# Mutating a nanobody against a RelE/ParE family toxin

The nanobody covered a mostly helical surface of its target, a type II toxin-antitoxin system RelE/ParE family toxin from Bacteroidales. Hydrophobic side chains there lay among arginines and other polar residues.

Target sequence: MKRYEVIITENAQQDLRDLSNTIIFEYKSPITAIRYLRGIYDEFRWLQSNAESLKIQTSKSFAKFGFNTRRINYKKMAIIYCVVANIVYIKRVIPAGTINVIK

Starting nanobody: EVQLVESGGGLVQAGGSLRLSCAASGSLSNVFFVGWYRQAPGKQRVVVASILLGIITIYSNSVKGRFTISRDNAKNTVYLQMNSLKPEDTAVYYCWLFLEDDGLYWGQGTQVTVSS

Here is the predicted structure of the unmutated complex.
């Protein structure tokens, strides 16, 4: 079984900080933030063994994320990633409804 | 079960510094969610600083630029470096951690008192 190393890019780290700041400080729900991020982390772990089982996105809205990007969802968030050799690069973690709108 | 023991609190003049420590009874190497919260008398507990997913540092606006959270997995210890302390920072400080299979743990707290 192929194993992948998961690397969280700086843009994805900033996305996670933004999500966490919103839940913890705007919604005043730190336990909710922990649970949300744990779910996202579980998806990252799933990618360690399954990163290429999901199709490459062909929609024009995904071109801004780079070559051969793939998508997995967790709740309202889209995790956008690519695979290079045995490495998964987590490119973005953004609300799924914003994919067509962000530049 | 994990036990957490906070230390390093005390009385300090405004503008001073303290370093809080939180010793864990077990390994922190697989703990990706740790942090500090504080509770002032008569108030609700609030998050001060966190390390989330092992890499994301989060600070409340009231402590940004003054406080730094870190951890040393070899010593099973989480730290809070507190600089430029203000009377408003007076509180009991608690560390917390979240274990994937067990849930949230926190310690008994350490008192920080900042005099003007």
């Amino acid at each position: 079984m192929k194993r992948y190393e998961v690397i969280i890019t700086e843009n994805a780290q900033q996305d996670l900080r933004d999500l966490s700041n919103t839940i913890i400080f705007e919604y005043k729900s730190p336990i909710t933030a922990i649970r949300y991020l744990r779910g996202i982390y579980d998806e990252f772990r799933w990618l360690q063994s399954n990163a290429e089982s999901l199709k490459i996105q062909t929609s024009k809205s995904f071109a801004k994320f780079g070559f051969n990007t793939r998508r997995i969802n967790y709740k309202k968030m889209a995790i956008i990633y690519c695979v290079v050799a045995n490495i998964v690069y987590i490119k973005r973690v953004i609300p799924a409804g914003t994919i067509n709108v962000i530049k | 079960e994990v036990q957490l023991v906070e230390s390093g609190g005390g009385l300090v003049q405004a503008g001073g510094s303290l370093r809080l420590s939180c010793a864990a009874s077990g390994s922190l190497s697989n703990v990706f969610f740790v942090g500090w919260y504080r509770q002032a008398p008569g108030k609700q507990r609030v998050v001060v600083a966190s390390i989330l997913l092992g890499i994301i540092t989060i600070y409340s606006n009231s402590v940004k630029g003054r406080f730094t959270i870190s951890r040393d997995n070899a010593k099973n210890t989480v730290y809070l470096q507190m600089n430029s302390l203000k009377p408003e920072d007076t509180a009991v400080y608690y560390c917390w951690l979240f274990l994937e299979d067990d849930g949230l743990y926190w310690g008994q707290g350490t008192q920080v008192t900042v005099s003007s």

Numbering runs sequentially along each chain rather than following an antibody scheme, and all mutations were in the nanobody. Every structure and binding effect here is a computed estimate that experiments would have to confirm.

## The CDR3 edge and the CDR2 loop

The first step, Glu100→Leu, left predicted binding about the same. Glutamate had formed a salt bridge with target Arg45 and a backbone hydrogen bond to Arg38, but lay near the like-charged Asp42. Leucine instead rested against target Arg38 and Tyr41. These gains and losses may have cancelled, and the starting design remained the running best.

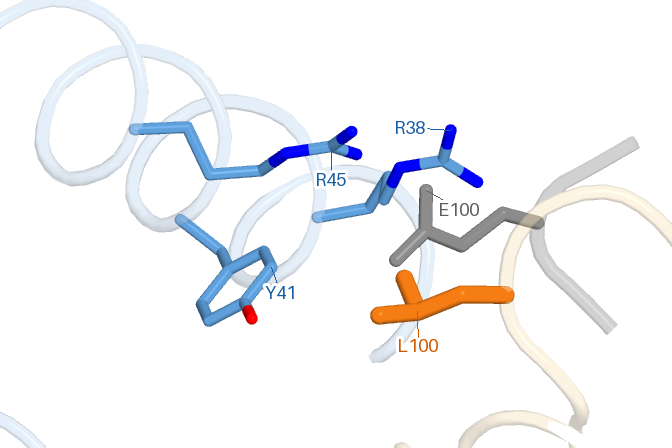
Glu100→Leu beside target Arg38, Tyr41 and Arg45, with the old side chain gray, the new one orange and the target residues blue. Here and below, any dashes link polar atoms that lie close in one sampled model; a bond that most other predictions lack is treated as absent in the text.

Leu53→Asn + Ile56→Leu came out far behind in the prediction. Leu53 had contacted target Leu16, Leu37 and Tyr41, while Ile56 met Gln13, Leu16 and Arg17. The variant could not be placed reliably on the target. A polar amide would suit that greasy patch poorly, although the two mutations were not separated.

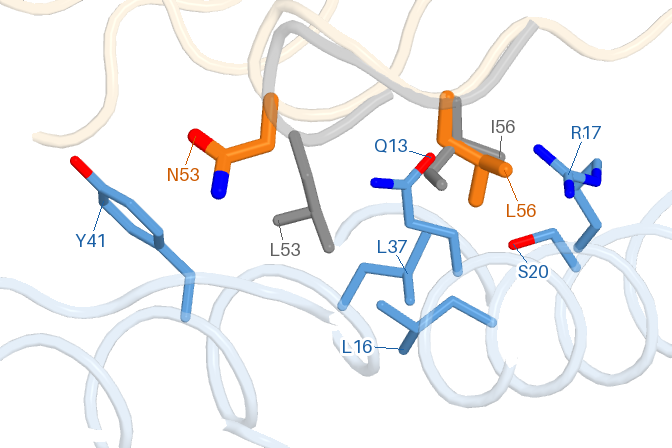
Leu53→Asn + Ile56→Leu, laid onto the earlier pose, with target Gln13, Leu16, Arg17, Leu37 and Tyr41.

Leu52→Phe + Leu53→Met was predicted to strengthen binding and became the running best. Where Leu52 had reached only target Leu37, the ring also covered Ile24, Ala33 and Ile34. Methionine kept the partners of Leu53 and added target Phe44. Together, they probably filled the hydrophobic surface between the helices more completely.

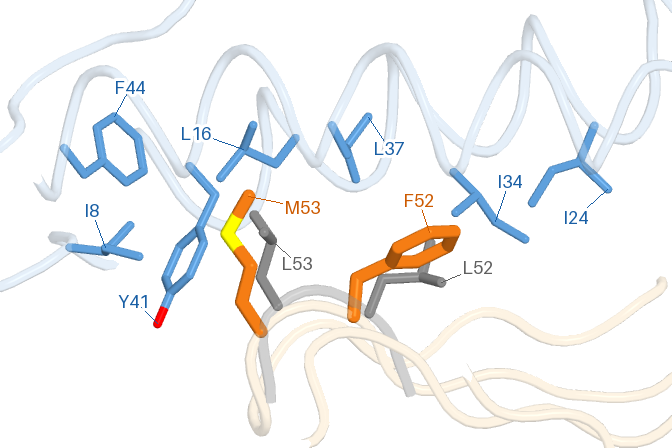
Leu52→Phe + Leu53→Met among target Leu16, Ile24, Ile34, Leu37, Tyr41 and Phe44.

Asp101→Glu + Leu104→Ile gave a predicted loss and was dropped. Asp101 had grazed target Arg38, whereas glutamate found no lasting partner. Position 104 traded a faint contact with target Ile34 for packing against Ile31. The cost may have arisen elsewhere, since the nanobody's Phe52 lost target Ile24 and Ile34.

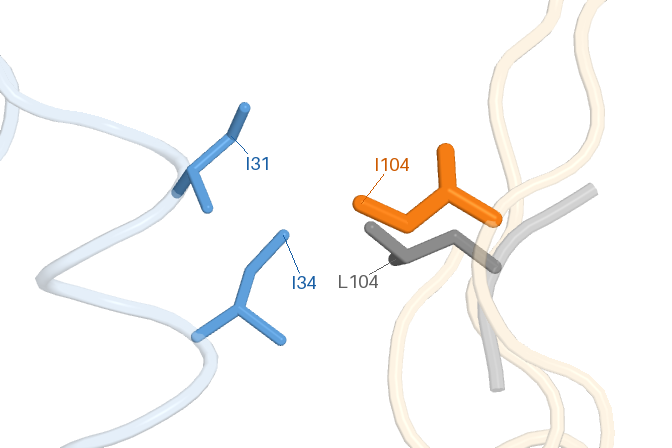
Leu104→Ile near target Ile31 and Ile34.

With Ile55→Gly, the design was predicted to bind far worse. Isoleucine had lain against target Ile8 and Gln13, and without it no convincing complex emerged. Glycine removes that packing and frees the backbone, so it may also have loosened CDR2.

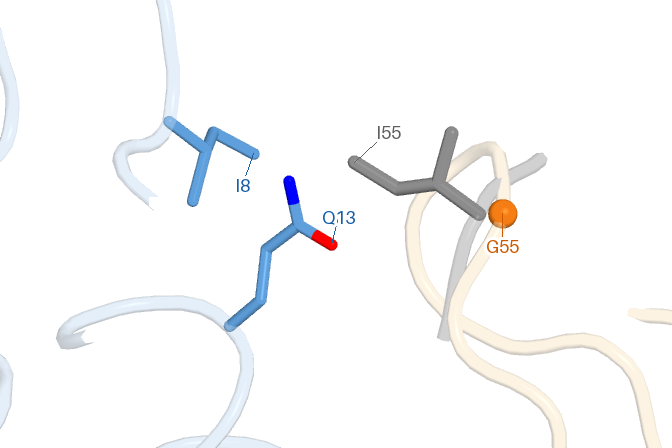
Ile55→Gly, laid onto the earlier pose, with target Ile8 and Gln13.

Ile55→Val + Ile56→Leu came out behind in the prediction and was set aside. Leucine retained target Gln13, Leu16 and Arg17, but valine, a carbon shorter than isoleucine, held neither Ile8 nor Gln13 consistently. Reach at position 55 seemed to matter, though the changed shape at 56 could have contributed.

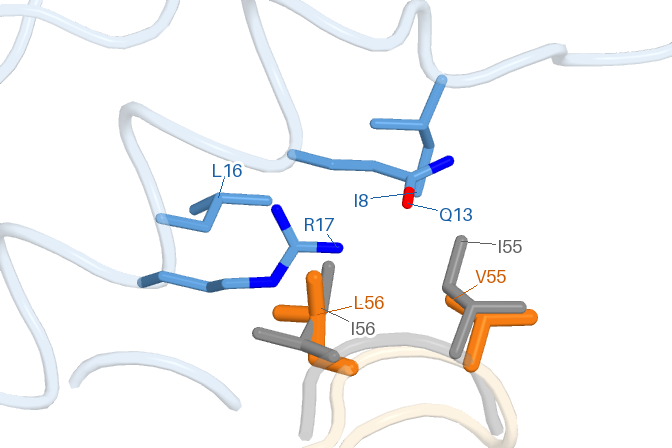
Ile55→Val + Ile56→Leu beside target Ile8, Gln13, Leu16 and Arg17.

## The helix from target Ile34 to Arg45 and its neighbors

Phe32→Gly produced a large predicted loss. This CDR1 ring had spanned target Ile34, Leu37, Arg38 and Tyr41, across successive helical turns. The glycine variant had no dependable binding position, suggesting that the ring was a central anchor.

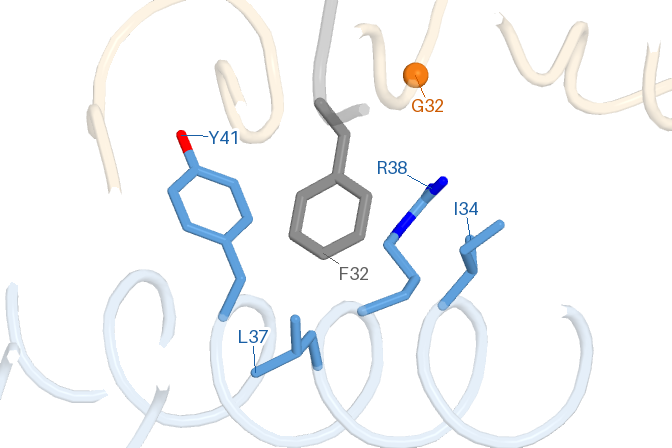
Phe32→Gly facing target Ile34, Leu37, Arg38 and Tyr41.

Ile56→Leu + Phe98→Trp was predicted to weaken binding, so the running best stood. Tryptophan kept the contact with target Ile34 and added Arg35. However, position 56 lost target Arg17, and the nanobody's Phe52 lost Ile24. The larger ring may have shifted the fit, or leucine may have suited its site less well.

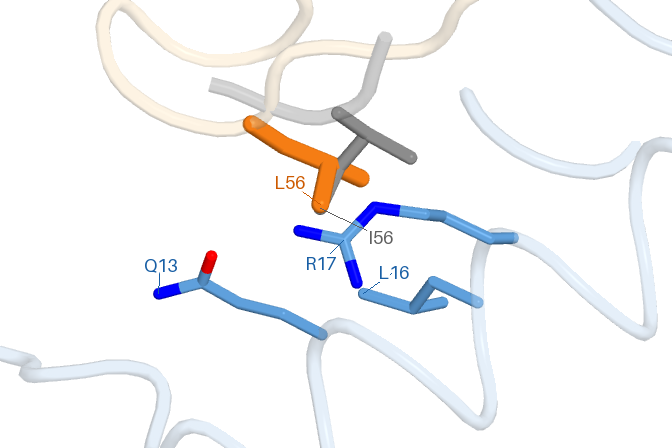
Ile56→Leu with target Gln13, Leu16 and Arg17.

For Tyr59→Leu + Glu100→Gln, the design was predicted to bind worse, and neither mutation was kept. Position 59 only brushed the target before and after. Glutamine retained the backbone hydrogen bond to target Arg38 and exchanged a hydrogen bond to Tyr41 for one to Arg45. The nanobody's Asp102 gained a salt bridge with Arg38, but this apparently did not offset Phe52 losing target Ile24 and Ile34, and Met53 losing Leu37.

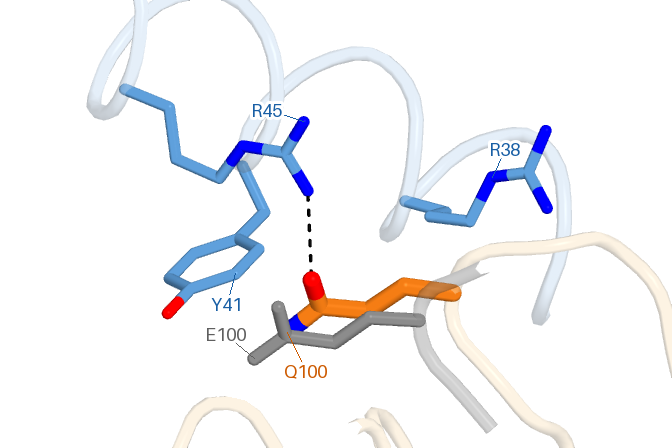
Glu100→Gln near target Arg38, Tyr41 and Arg45.

Phe32→Met + Phe52→Leu fell far behind in the prediction. The rings had shared target Ile34 and Leu37, and replacing both left the complex unresolved. Flexible aliphatic chains probably could not reproduce their broad, rigid surfaces.

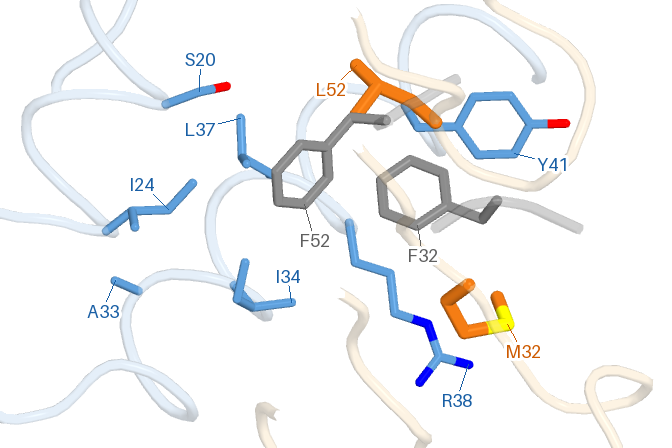
Phe32→Met + Phe52→Leu with target Ile24, Ile34, Leu37, Arg38 and Tyr41.

Glu100→Leu, tried now with Phe52 and Met53 in place, gave a predicted gain and joined the running best. Hydrogen bonds to target Arg38 and Tyr41 gave way to packing against both, as suits an aromatic ring and the hydrocarbon stem of an arginine. In this background glutamate had no salt bridge with target Arg45 to give up, which may explain the difference from the first step.

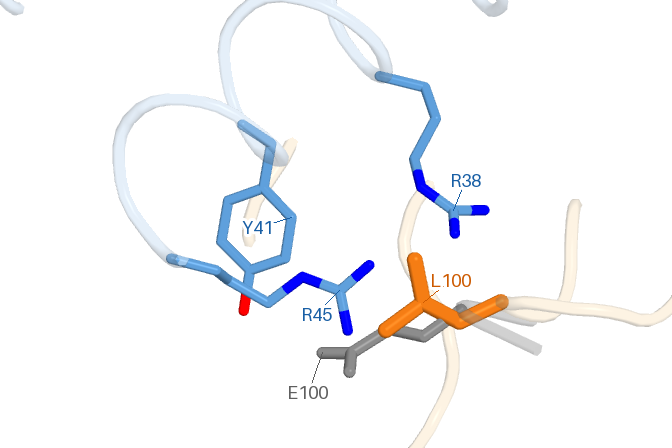
Glu100→Leu against target Arg38 and Tyr41, with Arg45 also shown.

Asn30→Asp + Phe33→Tyr came out ahead in the prediction and was carried forward. Position 30 had no persistent target contact in either form, and tyrosine met target Ile34 just as phenylalanine had. Elsewhere, the nanobody's Tyr37 replaced its Trp96 against target Pro30, and Leu100 gained a backbone hydrogen bond to Arg38. The mutated residues' own contacts did not explain the result.

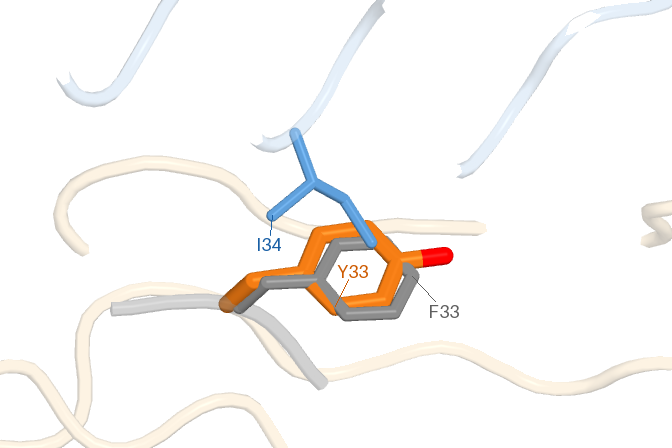
Phe33→Tyr beside target Ile34.

## CDR2 and the surface around target Ser20

Ile58→Asn + Trp96→Leu was predicted to bind better and became the running best. Isoleucine had lain across target Arg17, Ser20, Asn21 and Phe25, a largely polar patch, and asparagine hydrogen-bonded to Ser20 and Asn21. Trp96 had contacted target Ile31, while leucine only skimmed Ile31 and Ile34. The polar match was a plausible benefit, although this step could not divide the credit.

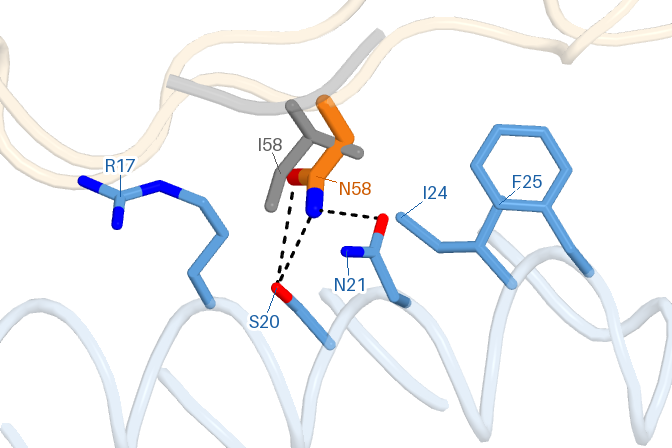
Ile58→Asn with target Arg17, Ser20, Asn21, Ile24 and Phe25.

Phe52→Leu + Asn58→Ile, which restored both starting residues, brought a predicted loss and was discarded. Position 52 gave up target Ser20, Ile24, Ala33 and Ile34, keeping only Leu37. Position 58 lost its hydrogen bonds and leaned on target Arg17. Either retreat could have been responsible.

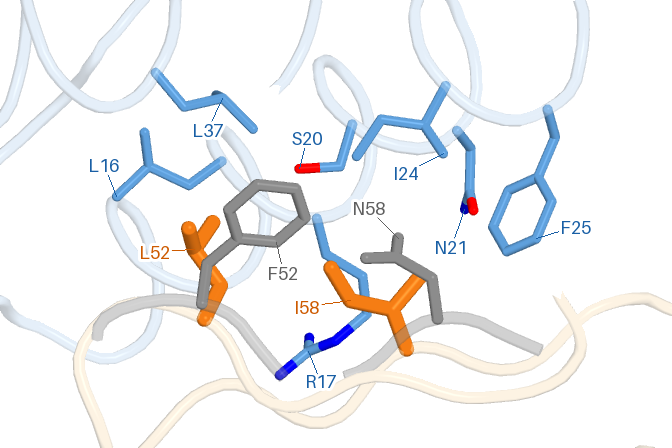
Phe52→Leu + Asn58→Ile among target Arg17, Ser20, Asn21, Ile24 and Leu37.

Met53→Val was predicted to weaken binding and was not kept. Methionine had reached target Leu37 and Tyr41, but valine met only Tyr41. Hydrophobicity alone seemed insufficient here without the length to cross the patch.

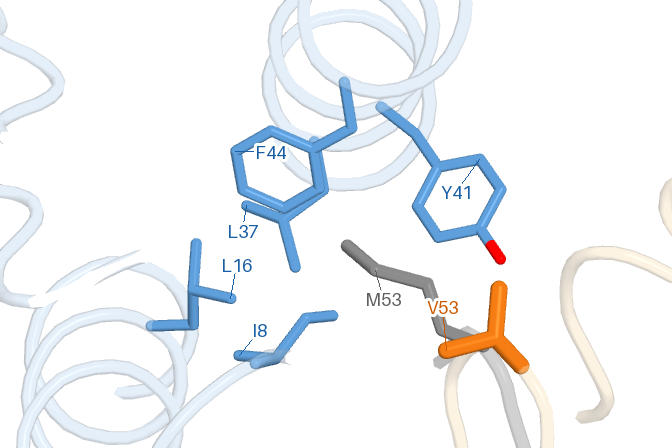
Met53→Val near target Leu16, Leu37, Tyr41 and Phe44.

Ile56→Met led to a large predicted loss, leaving the running best unchanged. Methionine kept target Gln13 and Leu16 but lost Arg17. That alone hardly explained the size of the drop, so isoleucine's compact, branched shape may also have steadied the loop.

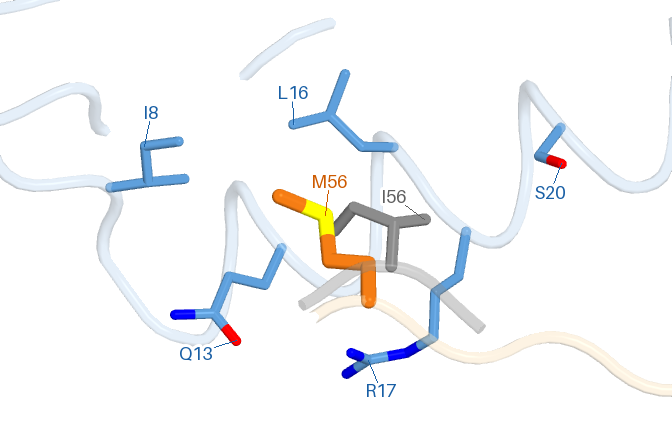
Ile56→Met beside target Gln13, Leu16, Arg17 and Ser20.

Phe52→Leu + Phe98→Tyr came out behind in the prediction and was rejected. Tyrosine retained target Ile34 and replaced packing against Arg38 with a hydrogen bond. Leucine held target Ile34 and Leu37 but lost Ser20, Ile24 and Ala33, and framework Val47 also lost Ile24. The new hydrogen bond apparently could not make up for that reduced coverage.

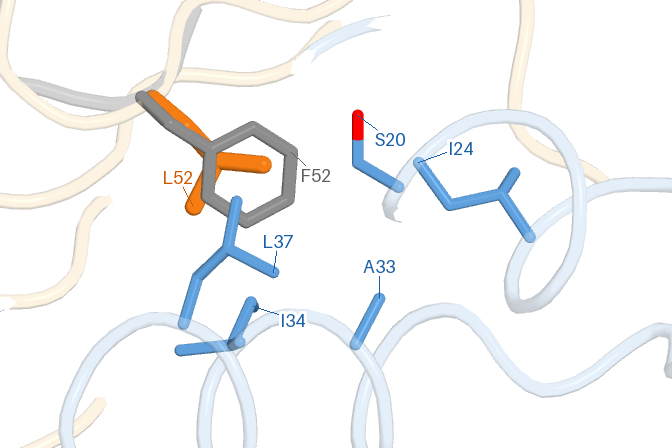
Phe52→Leu with target Ser20, Ile24, Ala33, Ile34 and Leu37.

## The whole interface

The best design overall carried Asn30→Asp + Phe33→Tyr + Leu52→Phe + Leu53→Met + Ile58→Asn + Trp96→Leu + Glu100→Leu. It was predicted to bind far better than the start, with a confidently modelled interface.

Final nanobody: EVQLVESGGGLVQAGGSLRLSCAASGSLSDVFYVGWYRQAPGKQRVVVASIFMGIITNYSNSVKGRFTISRDNAKNTVYLQMNSLKPEDTAVYYCLLFLLDDGLYWGQGTQVTVSS

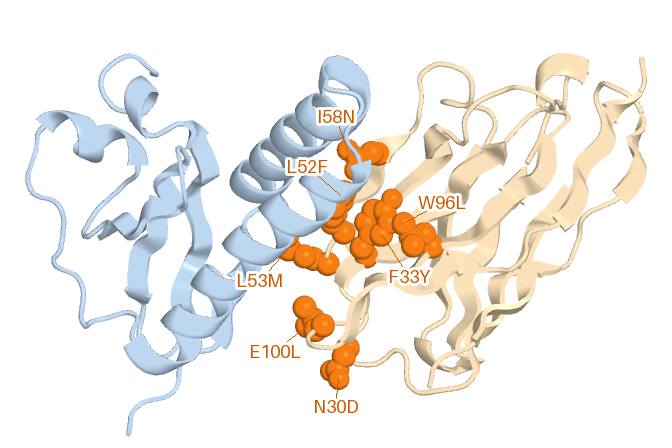
The final complex, with the target pale blue, the nanobody pale orange and side chains that differ from the start as orange spheres.

For this target, the predictions favored aromatic rings at nanobody positions 32 and 52, covering target Ile34 and Leu37 and extending toward Tyr41 and Ile24. They favored a long hydrophobic side chain at 53, and isoleucine at both 55 and 56, near target Gln13. Around that core, they preferred leucine at 100 against target Arg38 and Tyr41, once CDR2 carried Phe52 and Met53. Asparagine at 58 suited target Ser20 and Asn21, though its support came only from paired mutations.

The changes to avoid, by these predictions, were glycine at 32 or 55, valine at 53 and methionine at 56. Combinations that pulled position 52 away from target Ile24 also fared poorly, even when they added a hydrogen bond or salt bridge elsewhere.